A methionine on a helix of the target, a DUF507 domain-containing protein from Candidatus Kerfeldbacteria, rests against a cluster of nonpolar side chains on the starting nanobody. All structures and binding outcomes here are computational predictions, and none has been measured.

Target sequence: MNGEYESRPDFLKNPGNRLAREIELIMTDVEKSDVPEILHAVTSEIPRVLDEALLSGALTDEQKSEMLRRISDIRQDAGRLPESDEKQMVMGAFRGIQARLGE

Starting nanobody: EVQLVESGGGLVQAGGSLRLFCAASGFLSGTGLSAWLRQAPGKRREWVALIIGGVTIYYADSVKDRFTISRDNAKNTVSLQMNSLKPEDTAIYFCARSDPSGRLLWGQGTQVTVSS

That methionine is target Met89. Numbering is sequential along each chain, with no antibody scheme. Every mutation is in the nanobody, and each variant is built on and compared with the current lead, initially the starting design.

## Variant 1

Q: In CDR1, Thr31 grazes target Thr43; in CDR2, the Gly54 backbone hydrogen-bonds to target Asp51. What follows from threonine 31 to aspartate plus glycine 54 to leucine?

A: The variant ranks higher and becomes the current lead. Asp31 forms a salt bridge with target Arg48, Leu54 keeps the backbone bond, and framework Arg44 pairs with target Glu83. Complementary charges may help, though the mutations' contributions are not separated.

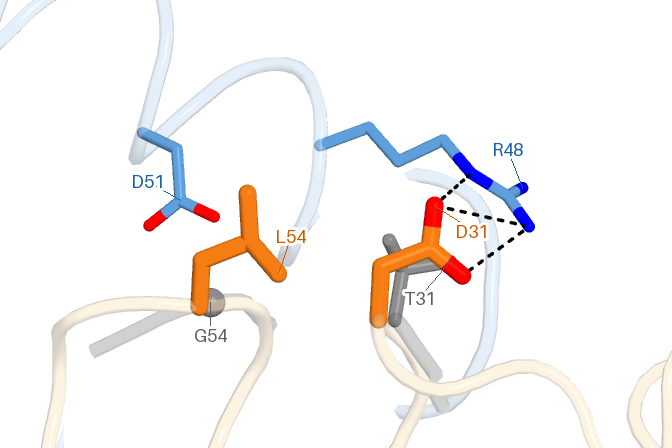
Threonine 31 to aspartate and glycine 54 to leucine near target Arg48 and Asp51, with old side chains gray, new ones orange and target residues blue. Only one of the repeated predictions is pictured each time, with dashes for its possible hydrogen bonds; only those that persist from model to model count as bonds in the text.

## Variant 2

Q: CDR1's Leu33 packs against target Thr43 and Met89, while Gly53 in CDR2 skims target Pro47 and Asp51. How do leucine 33 to isoleucine and glycine 53 to leucine fare?

A: The calculation strongly disfavors them and finds no reliable binding arrangement. Either altered branching at 33 or added bulk at 53 could be responsible.

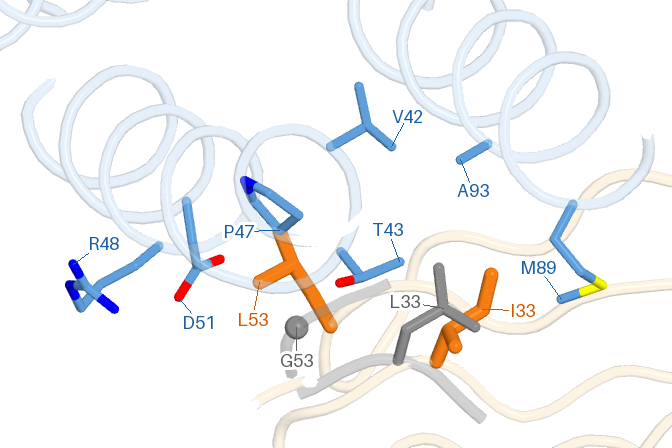
Leucine 33 to isoleucine and glycine 53 to leucine near target Thr43, Pro47 and Met89.

## Variant 3

Q: Gly102 in CDR3 makes a backbone hydrogen bond to target Thr43. What does glycine 102 to asparagine do?

A: It is expected to reduce affinity. Asn102 hydrogen-bonds to and rests against target His40 instead, apparently a poor trade for the backbone bond.

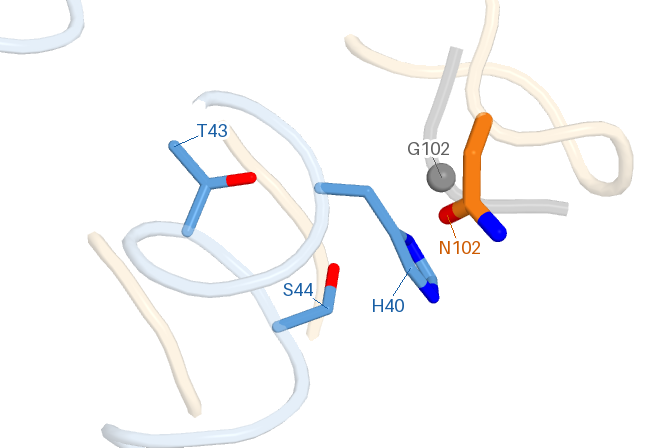
Glycine 102 to asparagine near target His40, Thr43 and Ser44.

## Variant 4

Q: Ser29 in CDR1 has no lasting target contact, and Gly53 lies just beside target Pro47 and Asp51. What about serine 29 to histidine with glycine 53 to lysine?

A: This variant ranks far lower, with its placement uncertain. Lysine could in principle pair with target Asp51, but may be too long for the space. His29 cannot be ruled out as a cause.

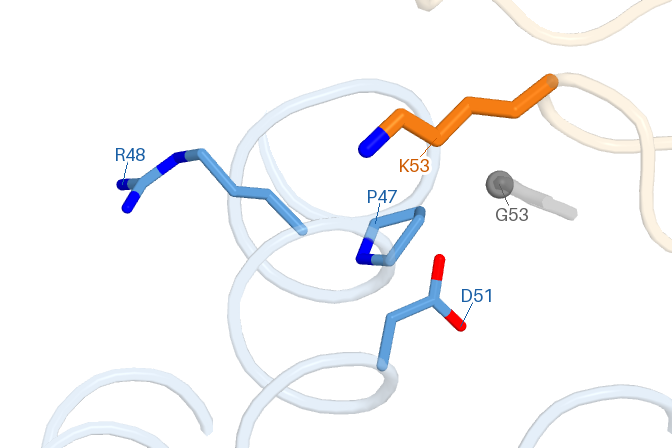
Glycine 53 to lysine near target Pro47, Arg48 and Asp51.

## Variant 5

Q: Asp31 pairs with target Arg48, CDR2's Leu50 touches target Met89 and Gly92, and CDR3's Leu104 touches target Leu39 and Met89. What happens with aspartate 31 to threonine, leucine 50 to serine and leucine 104 to tyrosine?

A: They come out far behind in the prediction, without a dependable pose. Removing a charge while changing two nonpolar neighbors of target Met89 offers several possible explanations.

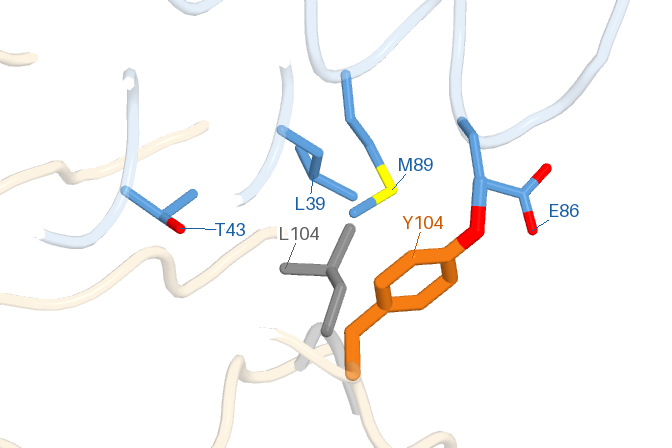
Leucine 104 to tyrosine near target Leu39, Glu86 and Met89.

## Variant 6

Q: Thr56 in CDR2 lies against target Leu50 and Arg100. What is the effect of threonine 56 to isoleucine?

A: It is predicted to stabilize the complex and is carried forward. Ile56 packs against target Gly96, Ile97 and Arg100, and the nanobody's Val55 gains a backbone hydrogen bond to that arginine. Replacing a hydroxyl with hydrocarbon probably suits this largely nonpolar patch.

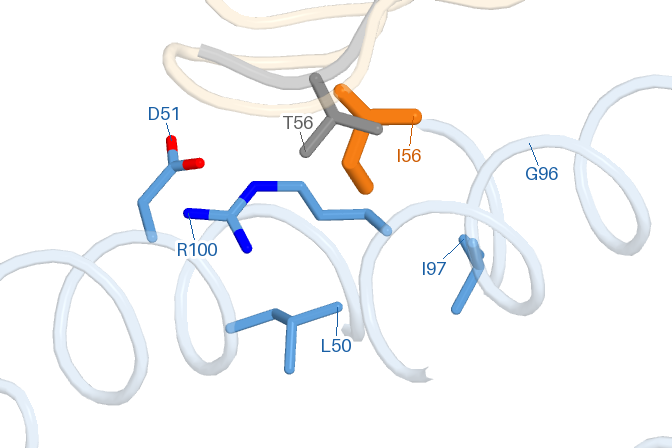
Threonine 56 to isoleucine near target Gly96, Ile97 and Arg100.

## Variant 7

Q: The nanobody's Leu54 contacts target Asp51 and Leu55; its Val55 contacts target Leu54, Leu55 and Arg100. How do leucine 54 to histidine and valine 55 to tryptophan compare?

A: The pair ranks lower. Both backbone hydrogen bonds survive, but His54 lacks leucine's packing, and Trp55 touches target Asp51 in place of target Leu54. Rings may fit here less well than aliphatic side chains.

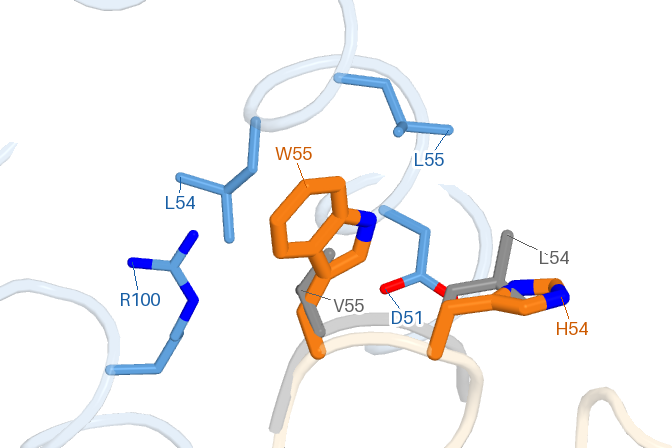
Leucine 54 to histidine and valine 55 to tryptophan near target Asp51, Leu54, Leu55 and Arg100.

## Variant 8

Q: Leu33 meets target Thr43 and Met89, Gly53 brushes target Asp51, and the nanobody's Leu54 meets target Asp51 and Leu55. What comes of leucine 33 to tyrosine, glycine 53 to serine and leucine 54 to tryptophan?

A: The combination is heavily disfavored by the calculation, and no trustworthy pose emerges. Two large rings may crowd the interface, so this says little about serine alone.

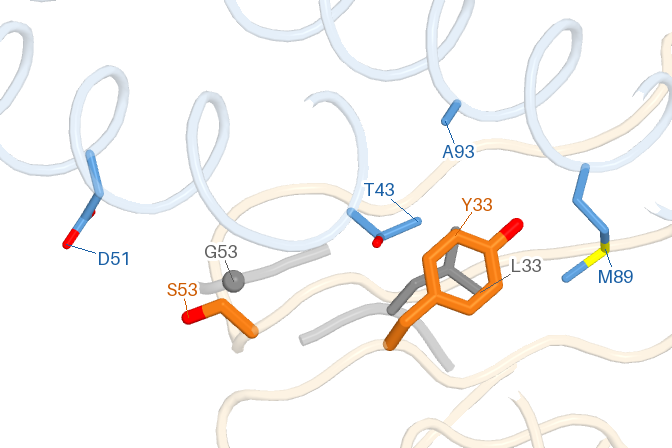
Leucine 33 to tyrosine and glycine 53 to serine near target Thr43, Asp51 and Met89.

## Variant 9

Q: The nanobody's Leu54 packs against target Asp51 and Leu55 and bonds to Asp51 through its backbone. What does the reversion leucine 54 to glycine do?

A: It is predicted to destabilize the complex. Gly54 holds no steady contact, suggesting that leucine's packing is useful in this version of the loop.

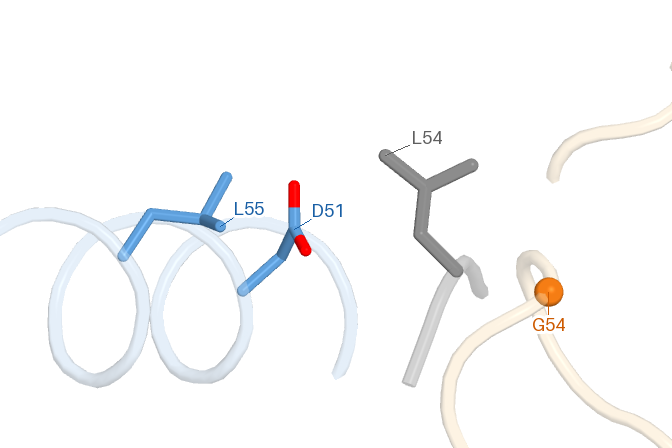
Leucine 54 to glycine near target Asp51 and Leu55.

## Variant 10

Q: Leu33 touches target Thr43 and Met89, the nanobody's Leu50 covers target Gly92, and CDR2's Tyr58 spans target Arg95, Gly96 and Ala99. How do leucine 33 to lysine, leucine 50 to phenylalanine and tyrosine 58 to asparagine rank?

A: Far lower, with no convincing placement. Burying a charge, enlarging a closely packed residue or removing a ring could each contribute.

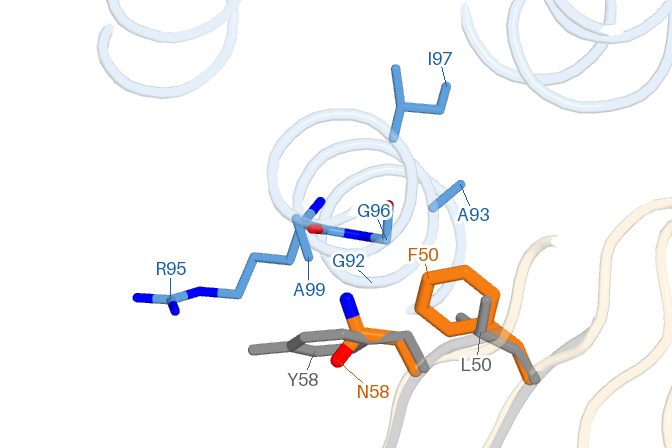
Tyrosine 58 to asparagine and leucine 50 to phenylalanine, laid onto the current lead's pose near target Gly92, Arg95 and Gly96.

## Variant 11

Q: With Tyr58 lying across target Arg95, Gly96 and Ala99, what does tyrosine 58 to isoleucine change?

A: The prediction is about level, so the current lead stays. Ile58 touches only target Gly96, and Val55 loses its bond to target Arg100. New packing by the nanobody's Trp47 and Ile56 may compensate.

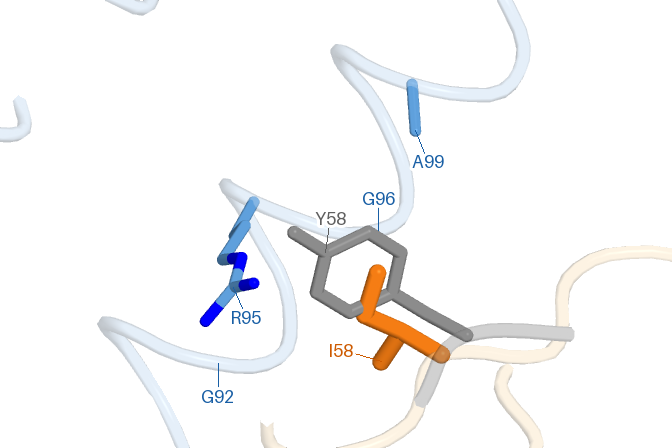
Tyrosine 58 to isoleucine near target Arg95, Gly96 and Ala99.

## Variant 12

Q: Gly53 grazes target Asp51, the nanobody's Leu54 contacts target Asp51 and Leu55, and Tyr58 covers target Arg95, Gly96 and Ala99. What results from glycine 53 to alanine, leucine 54 to glycine and tyrosine 58 to isoleucine?

A: The variant comes out ahead in the prediction, and all three mutations are kept. Ala53 packs against target Pro47 and forms a backbone-to-backbone hydrogen bond with target Thr43. Gly54 has no stable contact, Ile58 touches target Gly96, and framework Trp47 bonds to the backbone of target Gln88. Since Gly54 alone ranks lower and Ile58 alone ties, alanine probably makes the difference, though it may depend on their presence.

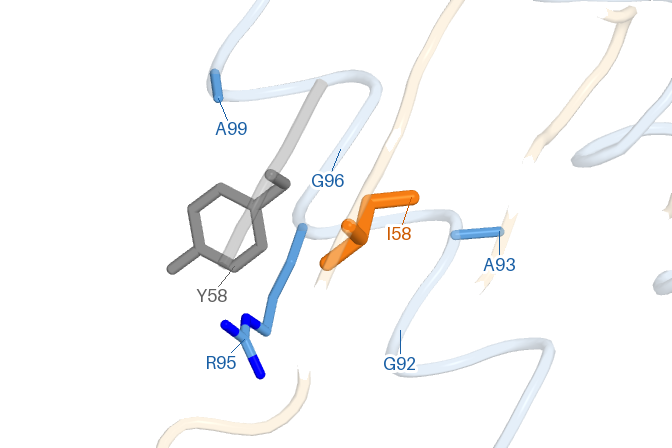
Tyrosine 58 to isoleucine near target Gly92, Arg95 and Gly96.

## Variant 13

Q: Tyr59 in CDR2 only just reaches target Arg95. Does tyrosine 59 to lysine matter?

A: The ranking hardly moves, and the mutation is not kept. Lys59 makes no steady target contact, consistent with a position at the margin of the interface.

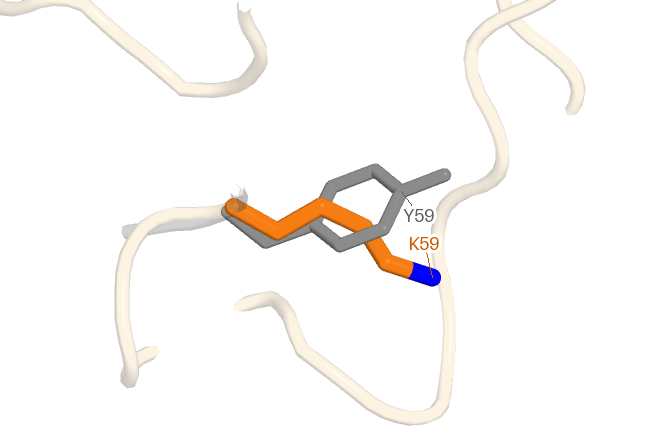
Tyrosine 59 to lysine, with no target residue near enough to draw.

## Variant 14

Q: Ser98 in CDR3 has no regular contact with the target. What does serine 98 to histidine do?

A: Predicted affinity is essentially unchanged, and the current lead stands. His98 reaches target Leu39 while Leu104 loses it, so one contact seems to replace another.

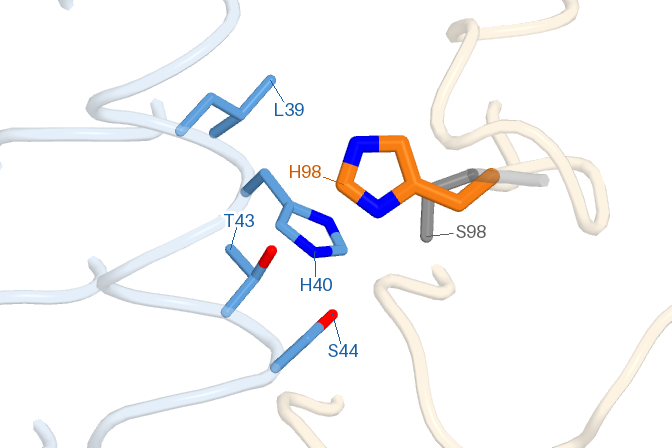
Serine 98 to histidine near target Leu39 and His40.

## Variant 15

Q: Ile52 in CDR2 sits among target Thr43, Pro47 and Ala93. How does isoleucine 52 to leucine fare?

A: It is expected to enhance affinity and joins the current lead. Leu52 keeps the same partners, while Ala53 gains target Ser44 and Val55 gains target Pro47 and Asp51. Moving the branch away from the backbone may let the loop settle more closely.

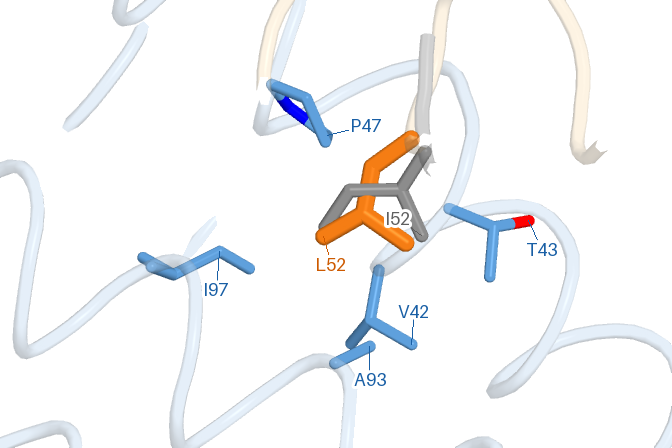
Isoleucine 52 to leucine near target Thr43, Pro47 and Ala93.

## Variant 16

Q: Leu33 touches target Thr43, and Leu52 touches target Thr43, Pro47 and Ala93. What follows from leucine 33 to tyrosine with leucine 52 to isoleucine?

A: The variant falls far behind in the prediction. Tyr33 touches target Thr43 and Met89 and Ile52 keeps leucine's partners, but framework packing on target Asp85 and Met89 diminishes. Reverting position 52 surrenders the previous gain, and the size of the drop suggests that tyrosine also displaces the framework.

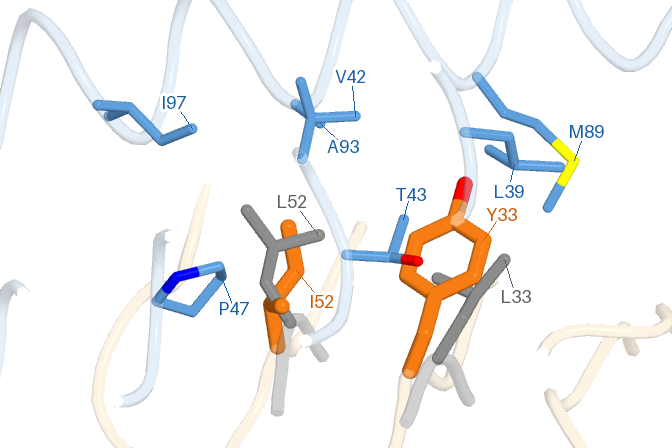
Leucine 33 to tyrosine and leucine 52 to isoleucine near target Thr43, Pro47 and Met89.

## What the target wants

Variant 15 is the best overall, ranking far above the start with a confidently predicted interface. It differs from the start at Asp31, Leu52, Ala53, Ile56 and Ile58.

Final nanobody: EVQLVESGGGLVQAGGSLRLFCAASGFLSGDGLSAWLRQAPGKRREWVALILAGVIIIYADSVKDRFTISRDNAKNTVSLQMNSLKPEDTAIYFCARSDPSGRLLWGQGTQVTVSS

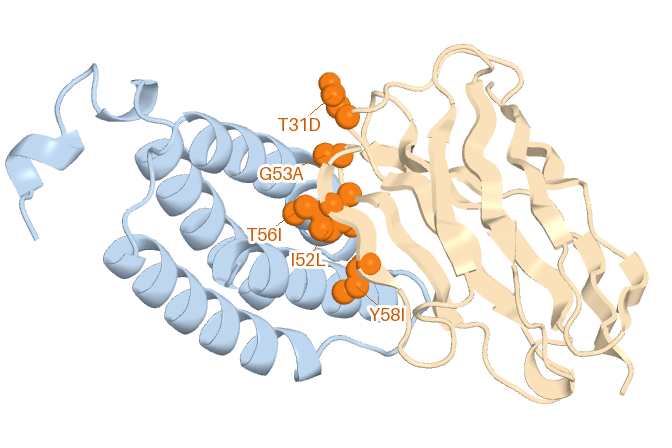
The final complex, with the target pale blue, the nanobody pale orange and side chains that differ from the start as orange spheres.

The predictions favor close, mostly aliphatic packing from CDR2: leucine at 52 against target Thr43, Pro47 and Ala93, a small alanine at 53 beside target Ser44, and isoleucine at 56 over target Gly96 and Ile97. Position 58 accepts tyrosine or isoleucine, and the preference at 54 appears to depend on its neighbors.

The nanobody's Leu37, Trp47, Leu50 and Trp106 surround target Met89. Its Arg45 and Asp61 form salt bridges with target Asp85 and Arg95 respectively, while Asp31 ends up bonding through its backbone to target Ser44.

The calculations argue for keeping leucine at 33 and 50 and avoiding long side chains at 53, although this evidence comes from combined mutations. They also disfavor asparagine in place of Gly102.